User: The target is FlgA, the flagella basal body P-ring formation protein from Betaproteobacteria.

Target sequence: MKNILQWTLFGALWCSMSAWAVPQQSHVEIRTLITAFVHEQTLNLPGQVTITVNEIDRRVSLPACPALEAFLPPGGQLLGNSTVGVRCIANMKQWTLFVPVHIKVSANLLIANSPLQQGHVLRAEDIGTQKSELAQTGVLTDPLQAIGKVLKYSVGARQVLKQDMLRAPYAVKQGQTVQIQIEKQGFKIHADGQALSNAAEGQTVQVKTSSGQVVSGVVQPDGAVSIRP

Starting nanobody, numbered sequentially: QLQLQESGPGLVKPSETLSLTCTVSGGSVSDSGYAWGWIRQPPGKGLEWIGHIINGVNTLYNPSLENRVTISVDTSKNQFSLKLSSVTAADTAVYYCAREPIVIYDGDFLDYRGQGTLVTVSS

Predicted complex (target, then binder):
């Protein structure tokens, strides 16, 4: 009976090769997952992202997990010296690992080429760029974010331009006579009123009617003020 | 044998900063296999995790404590510290320093902690 000897040889090799070791979770797979996670989390940031993922301590020995999830722990920050969590979410003994990372964003920031006064309407020639690490919120990186905007206050030469320094140009000025547009029951009614403040398109403004009533409406692209009941 | 010892004032006035130091012996605060953390237990309540530090610079704080927490390391003294700003009576608790493994299994939260120190916030 030659078949029994062949079966026992195959069975012994199969059992000794596969049944006795629990696969260990690759540290490289974890670090690759973290890198991919951080890339995804930083997609909306302008500029180049540099990710340094700390080496995982060699004493860390985890069972291989078919379903890993990276996450930003509650209370964590994304930029700078951060921590990314990786957890096993499979139906097995679950584990969580915290991995220190360093995340740097380098971008061409918009700067003023020369001193500019409060109220200046930004033009392309007013705007330069400077490569810098992203350390502040609200900085601008695309000239289209700044061209045509109005400075809320004076800025110096080479000052970094920020979103909070800029406003949309006014479509309506304080004291200006504006058309009030009211829609009631399918009818559009037009009246004149006086704007009580400056406002850009899409902003709410108070308007004093000829009767002395004050109404609030939304500034339209053509400078009219739309009132919703 | 690893030992953790809390030290600092037992009484802190409201609106002031609570400051505690943990002295580590039989181990190193620079050990990359561990996080160095603080926990507390208010009277009659369960344990509350405050935060930890890894590698002397990578901090993670309990978001319920907002921006009041600072944890730092002094490697030359083999110590790590807690500062909790703008304290109120609600911050009265027994405070523990702890060594946390960077790997957590269910039920394996801490491997060493100090004996704890009572801090009372009172006028």
């Amino acid at each position: 009976m030659k078949n029994i000897l062949q079966w026992t040889l195959f069975g012994a090799l199969w059992c000794s090769m596969s049944a006795w070791a629990v696969p260990q979770q690759s540290h490289v797979e974890i670090r690759t997952l973290i890198t991919a996670f951080v890339h995804e989390q930083t997609l909306n940031l302008p500029g180049q992202v540099t990710i340094t993922v700390n080496e995982i301590d060699r004493r860390v020995s985890l069972p291989a997990c078919p379903a890993l999830e990276a996450f930003l722990p509650p209370g964590g920050q994304l930029l700078g010296n951060s921590t990314v969590g990786v957890r096993c979410i499979a139906n097995m003994k679950q584990w969580t690992l915290f991995v220190p990372v360093h995340i740097k964003v380098s971008a061409n920031l918009l700067i003023a080429n020369s001193p500019l006064q409060q109220g200046h309407v930004l033009r392309a020639e007013d705007i330069g760029t400077q490569k810098s690490e992203l350390a502040q919120t609200g900085v601008l990186t695309d000239p289209l974010q700044a061209i045509g905007k109005v400075l809320k206050y004076s800025v110096g030469a080479r000052q970094v331009l920020k979103q909070d320094m800029l406003r949309a140009p006014y479509a309506v000025k304080q004291g200006q006579t504006v058309q009030i547009q009211i829609e009631k029951q399918g009818f559009k009614i037009h009246a004149d009123g006086q704007a009580l403040s400056n406002a850009a398109e899409g902003q709410t403004v108070q308007v004093k009617t000829s009767s002395g009533q004050v109404v609030s409406g939304v500034v339209q692209p053509d400078g009219a003020v739309s009132i919703r009941p | 044998q690893l030992q953790l010892q809390e030290s600092g004032p037992g009484l802190v006035k409201p609106s002031e900063t609570l400051s505690l130091t943990c002295t580590v012996s039989g181990g190193s605060v620079s050990d990359s296999g561990y996080a160095w953390g603080w926990i507390r237990q208010p009277p009659g309540k369960g344990l509350e995790w405050i935060g930890h530090i890894i590698n002397g610079v990578n901090t993670l704080y309990n978001p319920s404590l907002e921006n009041r927490v600072t944890i730092s390391v002094d490697t030359s003294k083999n110590q790590f510290s807690l500062k909790l700003s703008s304290v109120t009576a609600a911050d009265t608790a027994v405070y523990y320093c702890a060594r946390e493994p960077i790997v957590i299994y269910d039920g394996d939260f801490l491997d060493y902690r100090g004996q704890g120190t009572l801090v009372t916030v009172s006028s």

Reply: Every structure and binding outcome here comes from prediction, not measurement.

User: Should the binder with asparagine in place of Leu60 and lysine in place of Ile102 bind worse than the starting sequence?

Reply: Yes, it is predicted to bind far worse. Leu60 rests on target Pro73 and Gly75, while Ile102 contacts target Val60 and Leu97 and pairs backbones with Phe98. The variant has no reliable pose. Polar side chains may suit these nonpolar contacts poorly, but neither mutation is isolated.

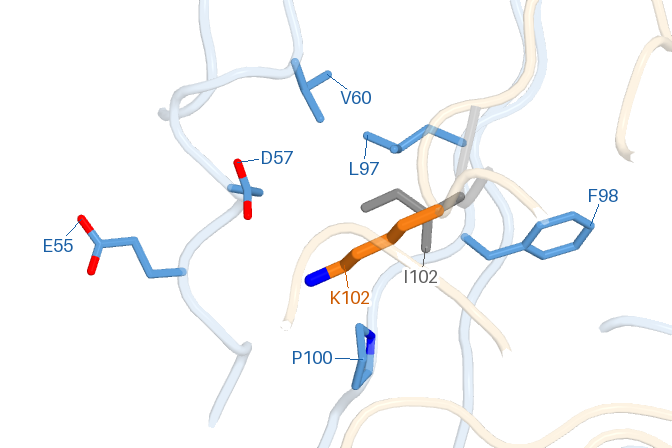
Lysine (orange) in place of Ile102 (gray), overlaid on the parent pose near target Val60, Leu97 and Phe98 (blue). Each close-up shows one of several predicted models, with close polar atoms joined by dashes; the description keeps to bonds found in a majority of the models.

User: Briefly, what follows from phenylalanine in place of Asn58?

Reply: A large predicted decline. Asn58 hydrogen-bonds to the target backbone at Ser82 and Val101 and touches Pro100. Phenylalanine's ring cannot make those bonds, which may be why this variant finds no convincing placement.

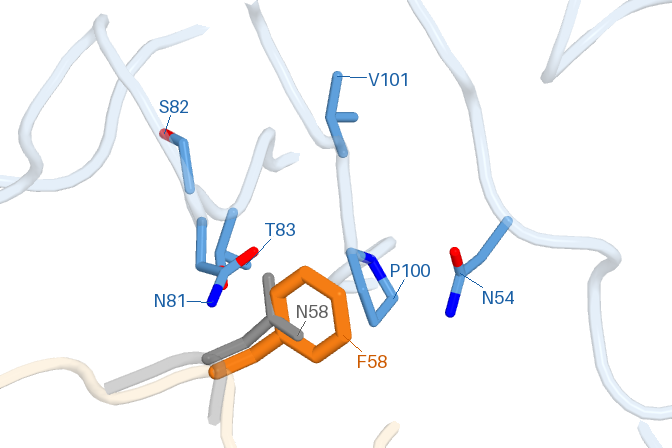
Phenylalanine in place of Asn58, near target Ser82, Pro100 and Val101.

User: Could asparagine in place of Asp31 boost binding?

Reply: No, predicted binding falls sharply. Asp31 forms a salt bridge with target Arg59, despite lying near the like-charged Asp57. Neutral asparagine leaves the pose uncertain, suggesting that the attraction outweighs the repulsion.

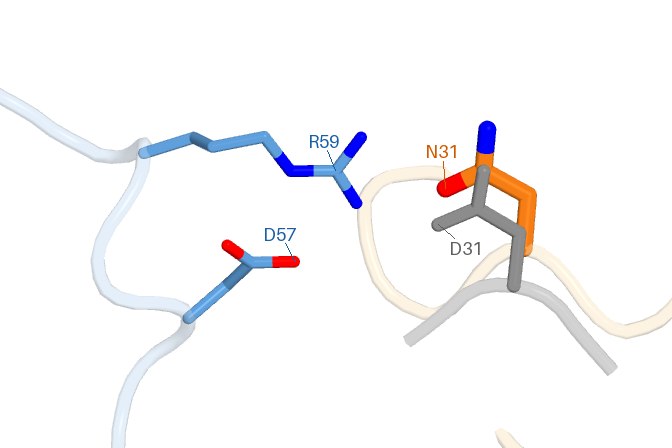
Asparagine in place of Asp31, near target Asp57 and Arg59.

User: Which way does affinity move with asparagine in place of Asp31 and tyrosine in place of Leu60?

Reply: Far downward in the prediction, with no dependable pose. The charge that pairs with target Arg59 is gone again, and tyrosine at the position facing Pro73 and Gly75 does not compensate.

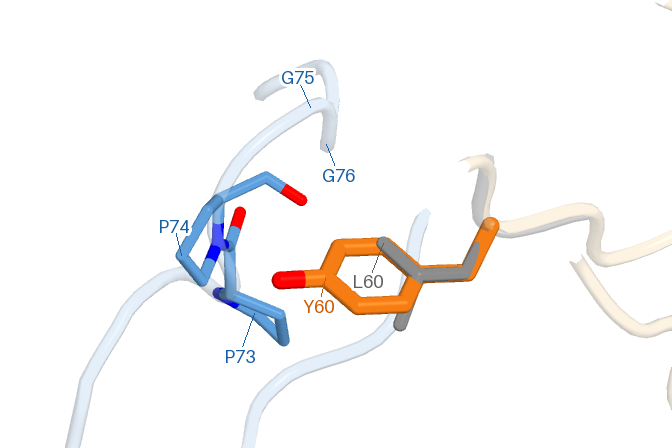
Tyrosine in place of Leu60, overlaid on the parent pose near target Pro73 and Gly75.

User: Should tyrosine in place of Ile54 and aspartate in place of Ile102 weaken binding?

Reply: Yes, predicted binding is far weaker. Ile54 lies against target Pro100, and Ile102 against target Val60 and Leu97. The new contacts are unresolved. Burying a charge is probably costly, though tyrosine's bulk may also matter.

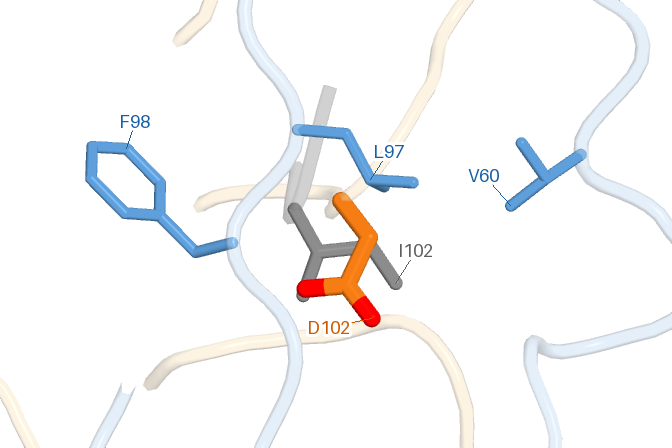
Aspartate in place of Ile102, overlaid on the parent pose near target Val60, Leu97 and Phe98.

User: What does tyrosine in place of Asn58 do?

Reply: A steep computed decline. Like phenylalanine alone, it removes the amide that bonds to target Ser82 and Val101, and no trustworthy pose emerges.

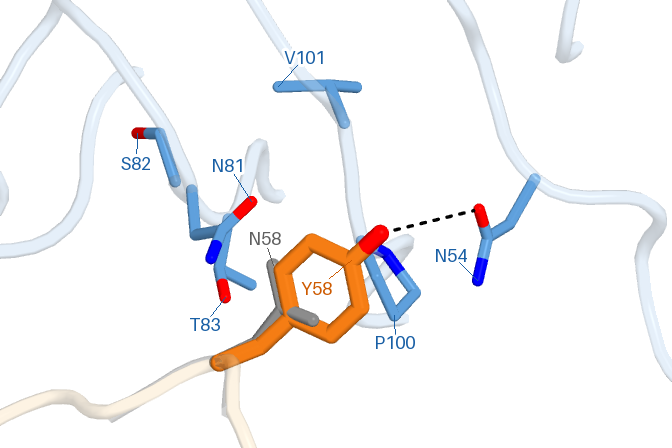
Tyrosine in place of Asn58, near target Ser82, Pro100 and Val101.

User: Could phenylalanine in place of both Ala35 and Asn58 strengthen binding?

Reply: Yes, predicted binding improves greatly, and this becomes the parent sequence. Ala35 has no consistent contact, whereas Phe35 meets target Phe98. Phe58 trades asparagine's hydrogen bonds for packing against target Asn54, Asn81, Pro100 and Val101, while binder Ile54 leaves that proline. Since Phe58 alone fares badly, Phe35 makes the difference here, perhaps by anchoring the binder through ring-to-ring contact.

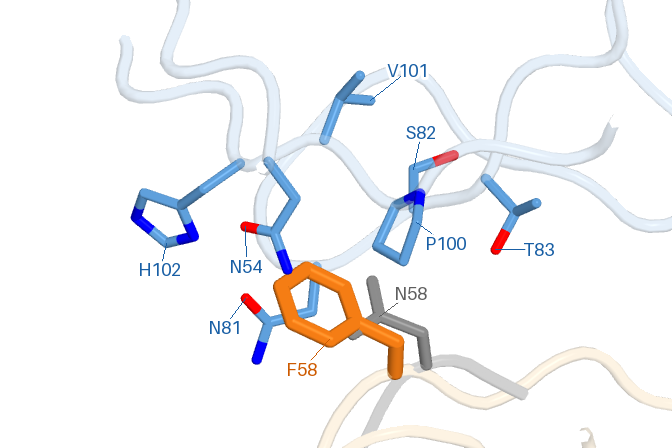
Phenylalanine in place of Asn58, near target Asn54, Asn81, Pro100 and Val101.

User: Where does affinity go with proline in place of Gly33 and threonine in place of Asp108?

Reply: Sharply downward, as modelled. Gly33 only grazes target Asp57 and Arg59, and Asp108 has no stable target contact, so contacts explain little. The variant cannot be placed reliably, possibly because proline distorts CDR1.

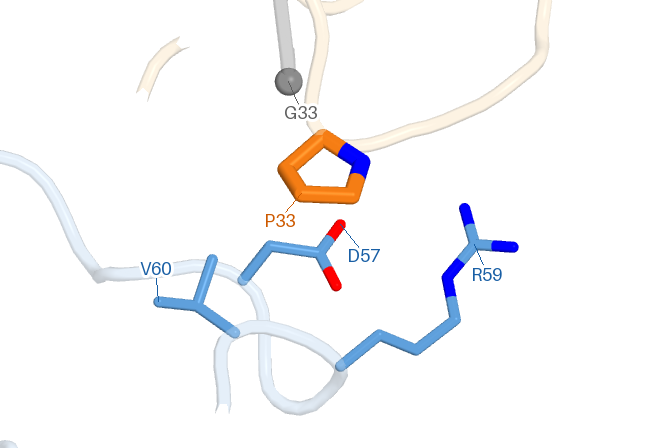
Proline in place of Gly33, near target Asp57 and Arg59.

User: Should isoleucine in place of Asn55 and asparagine in place of Phe58 fare worse than the parent sequence?

Reply: Yes, far worse, with no credible predicted pose. Asn55 merely brushes target Asn54 and Pro100, while Phe58 packs against both. Losing the ring may be the cost, but the two effects cannot be separated.

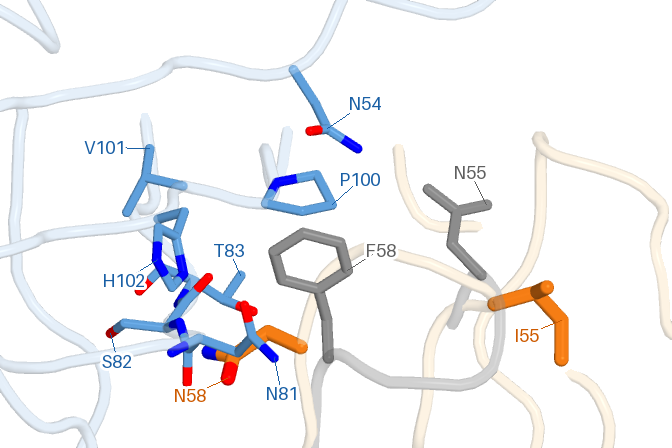
Isoleucine in place of Asn55 and asparagine in place of Phe58, overlaid on the parent pose near target Asn54, Asn81 and Pro100.

User: What is the short verdict on tyrosine in place of Phe58 and proline in place of Ile102?

Reply: A large expected decline, with the pose unresolved. Proline lacks an amide hydrogen and could disrupt the backbone pairing of Ile102 with target Phe98. Tyrosine's added hydroxyl, on the ring facing target Asn81 and Pro100, may contribute.

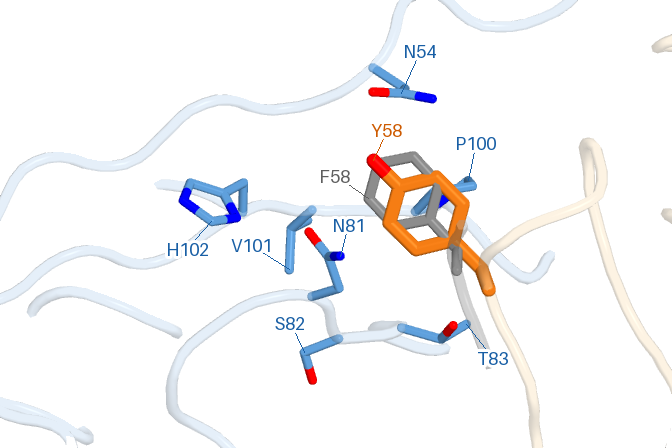
Tyrosine in place of Phe58, near target Asn81, Pro100 and Val101.

User: Could tyrosine in place of Phe58 and phenylalanine in place of Leu60 improve binding?

Reply: No, predicted binding weakens. Tyr58 keeps target Asn81 and Pro100 but loses Asn54 and Val101. Binder position 60 shifts from target Pro73 and Gly75 to Gly76, Ser82 and Thr83. Either rearrangement could be responsible.

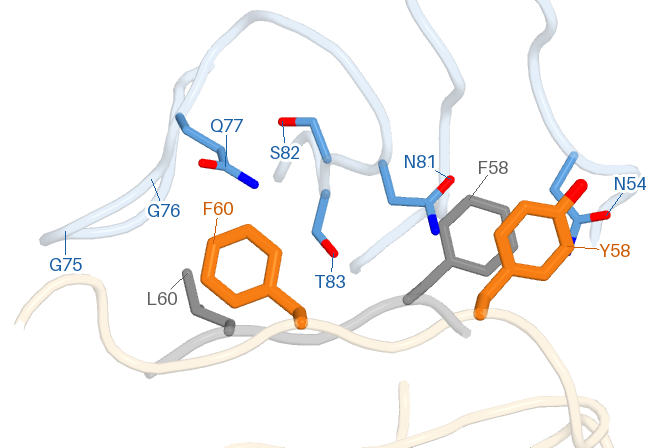
Tyrosine in place of Phe58 and phenylalanine in place of Leu60, near target Gly76, Asn81, Ser82 and Thr83.

User: Which direction does affinity take with isoleucine in place of Ser32?

Reply: Steeply downward, by prediction. Ser32 hydrogen-bonds to target Asp57. Isoleucine is bulkier and has no hydroxyl to offer, which plausibly explains the lack of a clear pose.

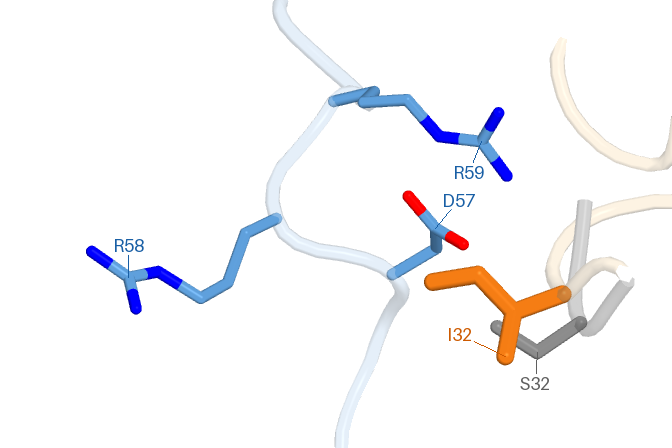
Isoleucine in place of Ser32, overlaid on the parent pose near target Asp57 and Arg59.

User: Should glutamine in place of Leu60 make binding worse?

Reply: No, it is predicted to bind better and becomes the parent sequence. Gln60 leaves target Pro73 and Gly75 to lie against Asn81 and Ser82 and hydrogen-bond to Thr83, a polar stretch that likely suits its amide. Binder Phe35 and Ile54 gain target Pro100, and binder Thr59 gains a backbone hydrogen bond to target Asn81. Binder Phe58 and Val103 lose target Asn54 and Leu62, respectively.

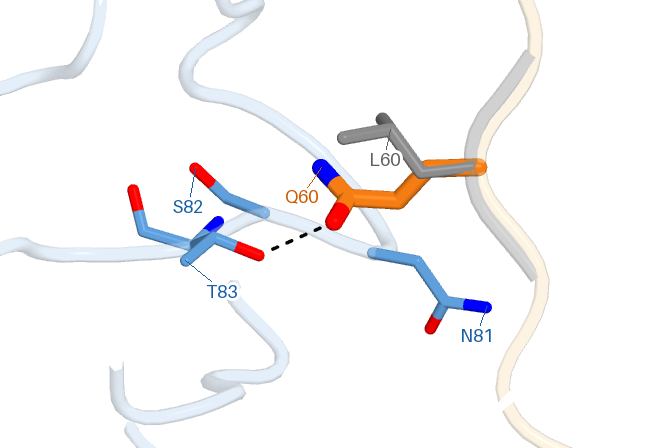
Glutamine in place of Leu60 near target Asn81, Ser82 and Thr83, with the old binder overlaid on the new pose.

User: How would you sum up phenylalanine in place of Val103 and glutamate in place of Asp106?

Reply: A large modelled decline. Val103 touches target Val60, while Asp106 packs and pairs backbones with target Gln94. The larger side chains may crowd CDR3, but there is no reliable pose to confirm it.

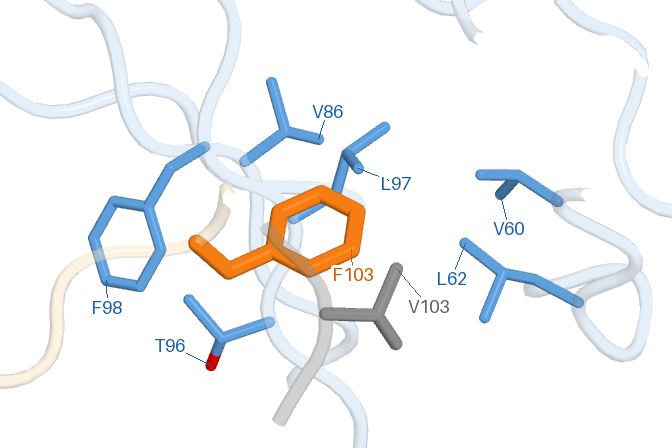
Phenylalanine in place of Val103, overlaid on the parent pose near target Val60, Leu62 and Leu97.

User: Could glycine in place of Ser32 and histidine in place of Phe35 raise affinity?

Reply: No, computed affinity drops greatly, and the placement becomes uncertain. Glycine removes the hydroxyl that bonds to target Asp57, and histidine is a more polar partner for target Phe98 and Pro100. Either could hurt.

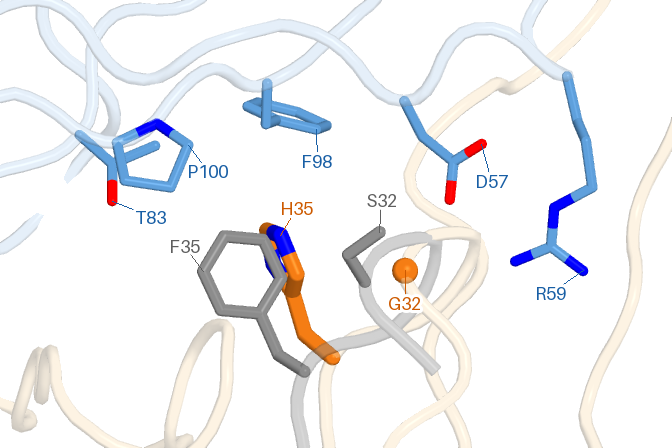
Glycine in place of Ser32 and histidine in place of Phe35, near target Asp57, Phe98 and Pro100.

User: Which way does tyrosine in place of Ile102 move affinity?

Reply: Far downward, with no settled pose predicted. Ile102 fits against target Val60 and Leu97. Tyrosine may be too large to sit there while preserving the backbone bond to target Phe98.

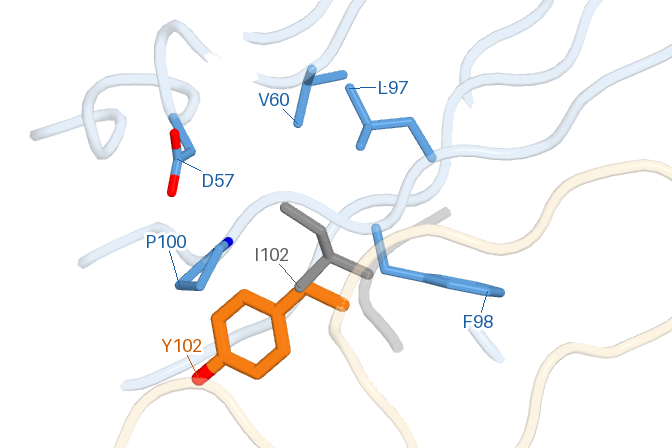
Tyrosine in place of Ile102, near target Val60, Leu97 and Phe98.

User: Should isoleucine in place of Gly33 and arginine in place of Gln60 reduce binding?

Reply: No, predicted binding improves, and both are kept. Ile33 packs against target Asp57 and Arg59, which glycine hardly reaches. Arg60 gives up glutamine's contacts, lies along target Pro73 and Gly75, and hydrogen-bonds to the Pro74 backbone. Binder Tyr61 and Pro63 gain target Gly75, and binder Val57 gains target Asn81. Binder Phe35 and Ile54 lose target Pro100, and binder Thr59 loses its backbone bond. Fuller packing in either loop may explain the gain.

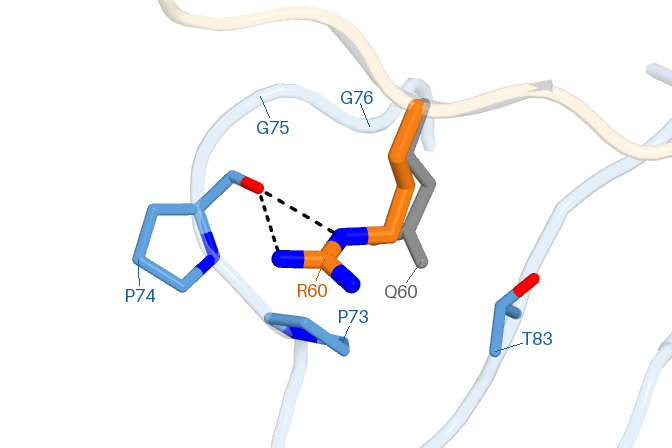
Arginine in place of Gln60 near target Pro73, Pro74 and Gly75, with the old binder overlaid on the new pose.

User: Which variant ranks best overall?

Reply: The one carrying Ile33, Phe35, Phe58 and Arg60. It has a confidently modelled interface and is predicted to bind far better than the start.

Final sequence: QLQLQESGPGLVKPSETLSLTCTVSGGSVSDSIYFWGWIRQPPGKGLEWIGHIINGVFTRYNPSLENRVTISVDTSKNQFSLKLSSVTAADTAVYYCAREPIVIYDGDFLDYRGQGTLVTVSS

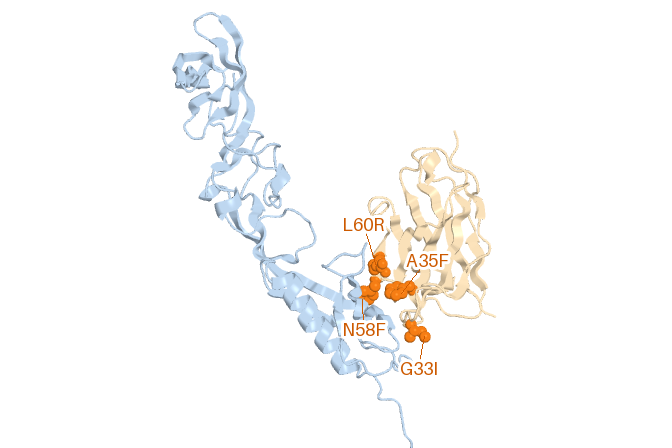
The final complex, with the target pale blue, the binder pale orange and side chains that differ from the start as orange spheres.

User: What does this target want from a binder?

Reply: In CDR1, the predictions favor a negative charge at 31 for target Arg59, a small hydrogen-bonding side chain at 32 for target Asp57, and phenylalanine at 35 against target Phe98.

In CDR2, they favor phenylalanine at 58 against target Asn81, Pro100 and Val101, provided binder Phe35 accompanies it. Position 60 suits a long hydrogen-bonding side chain: glutamine, or arginine together with isoleucine at 33.

In CDR3, they favor keeping Ile102 and Ile104, which pair backbones with target Phe98 and Thr96, and the nonpolar packing of binder Val103 and Tyr105 around target Leu62.

They disfavor neutralizing binder Asp31, isoleucine at 32, tyrosine at 102, and a ring at 58 without Phe35. Charge or proline at 102 and proline at 33 also look risky, though these appear only alongside other mutations.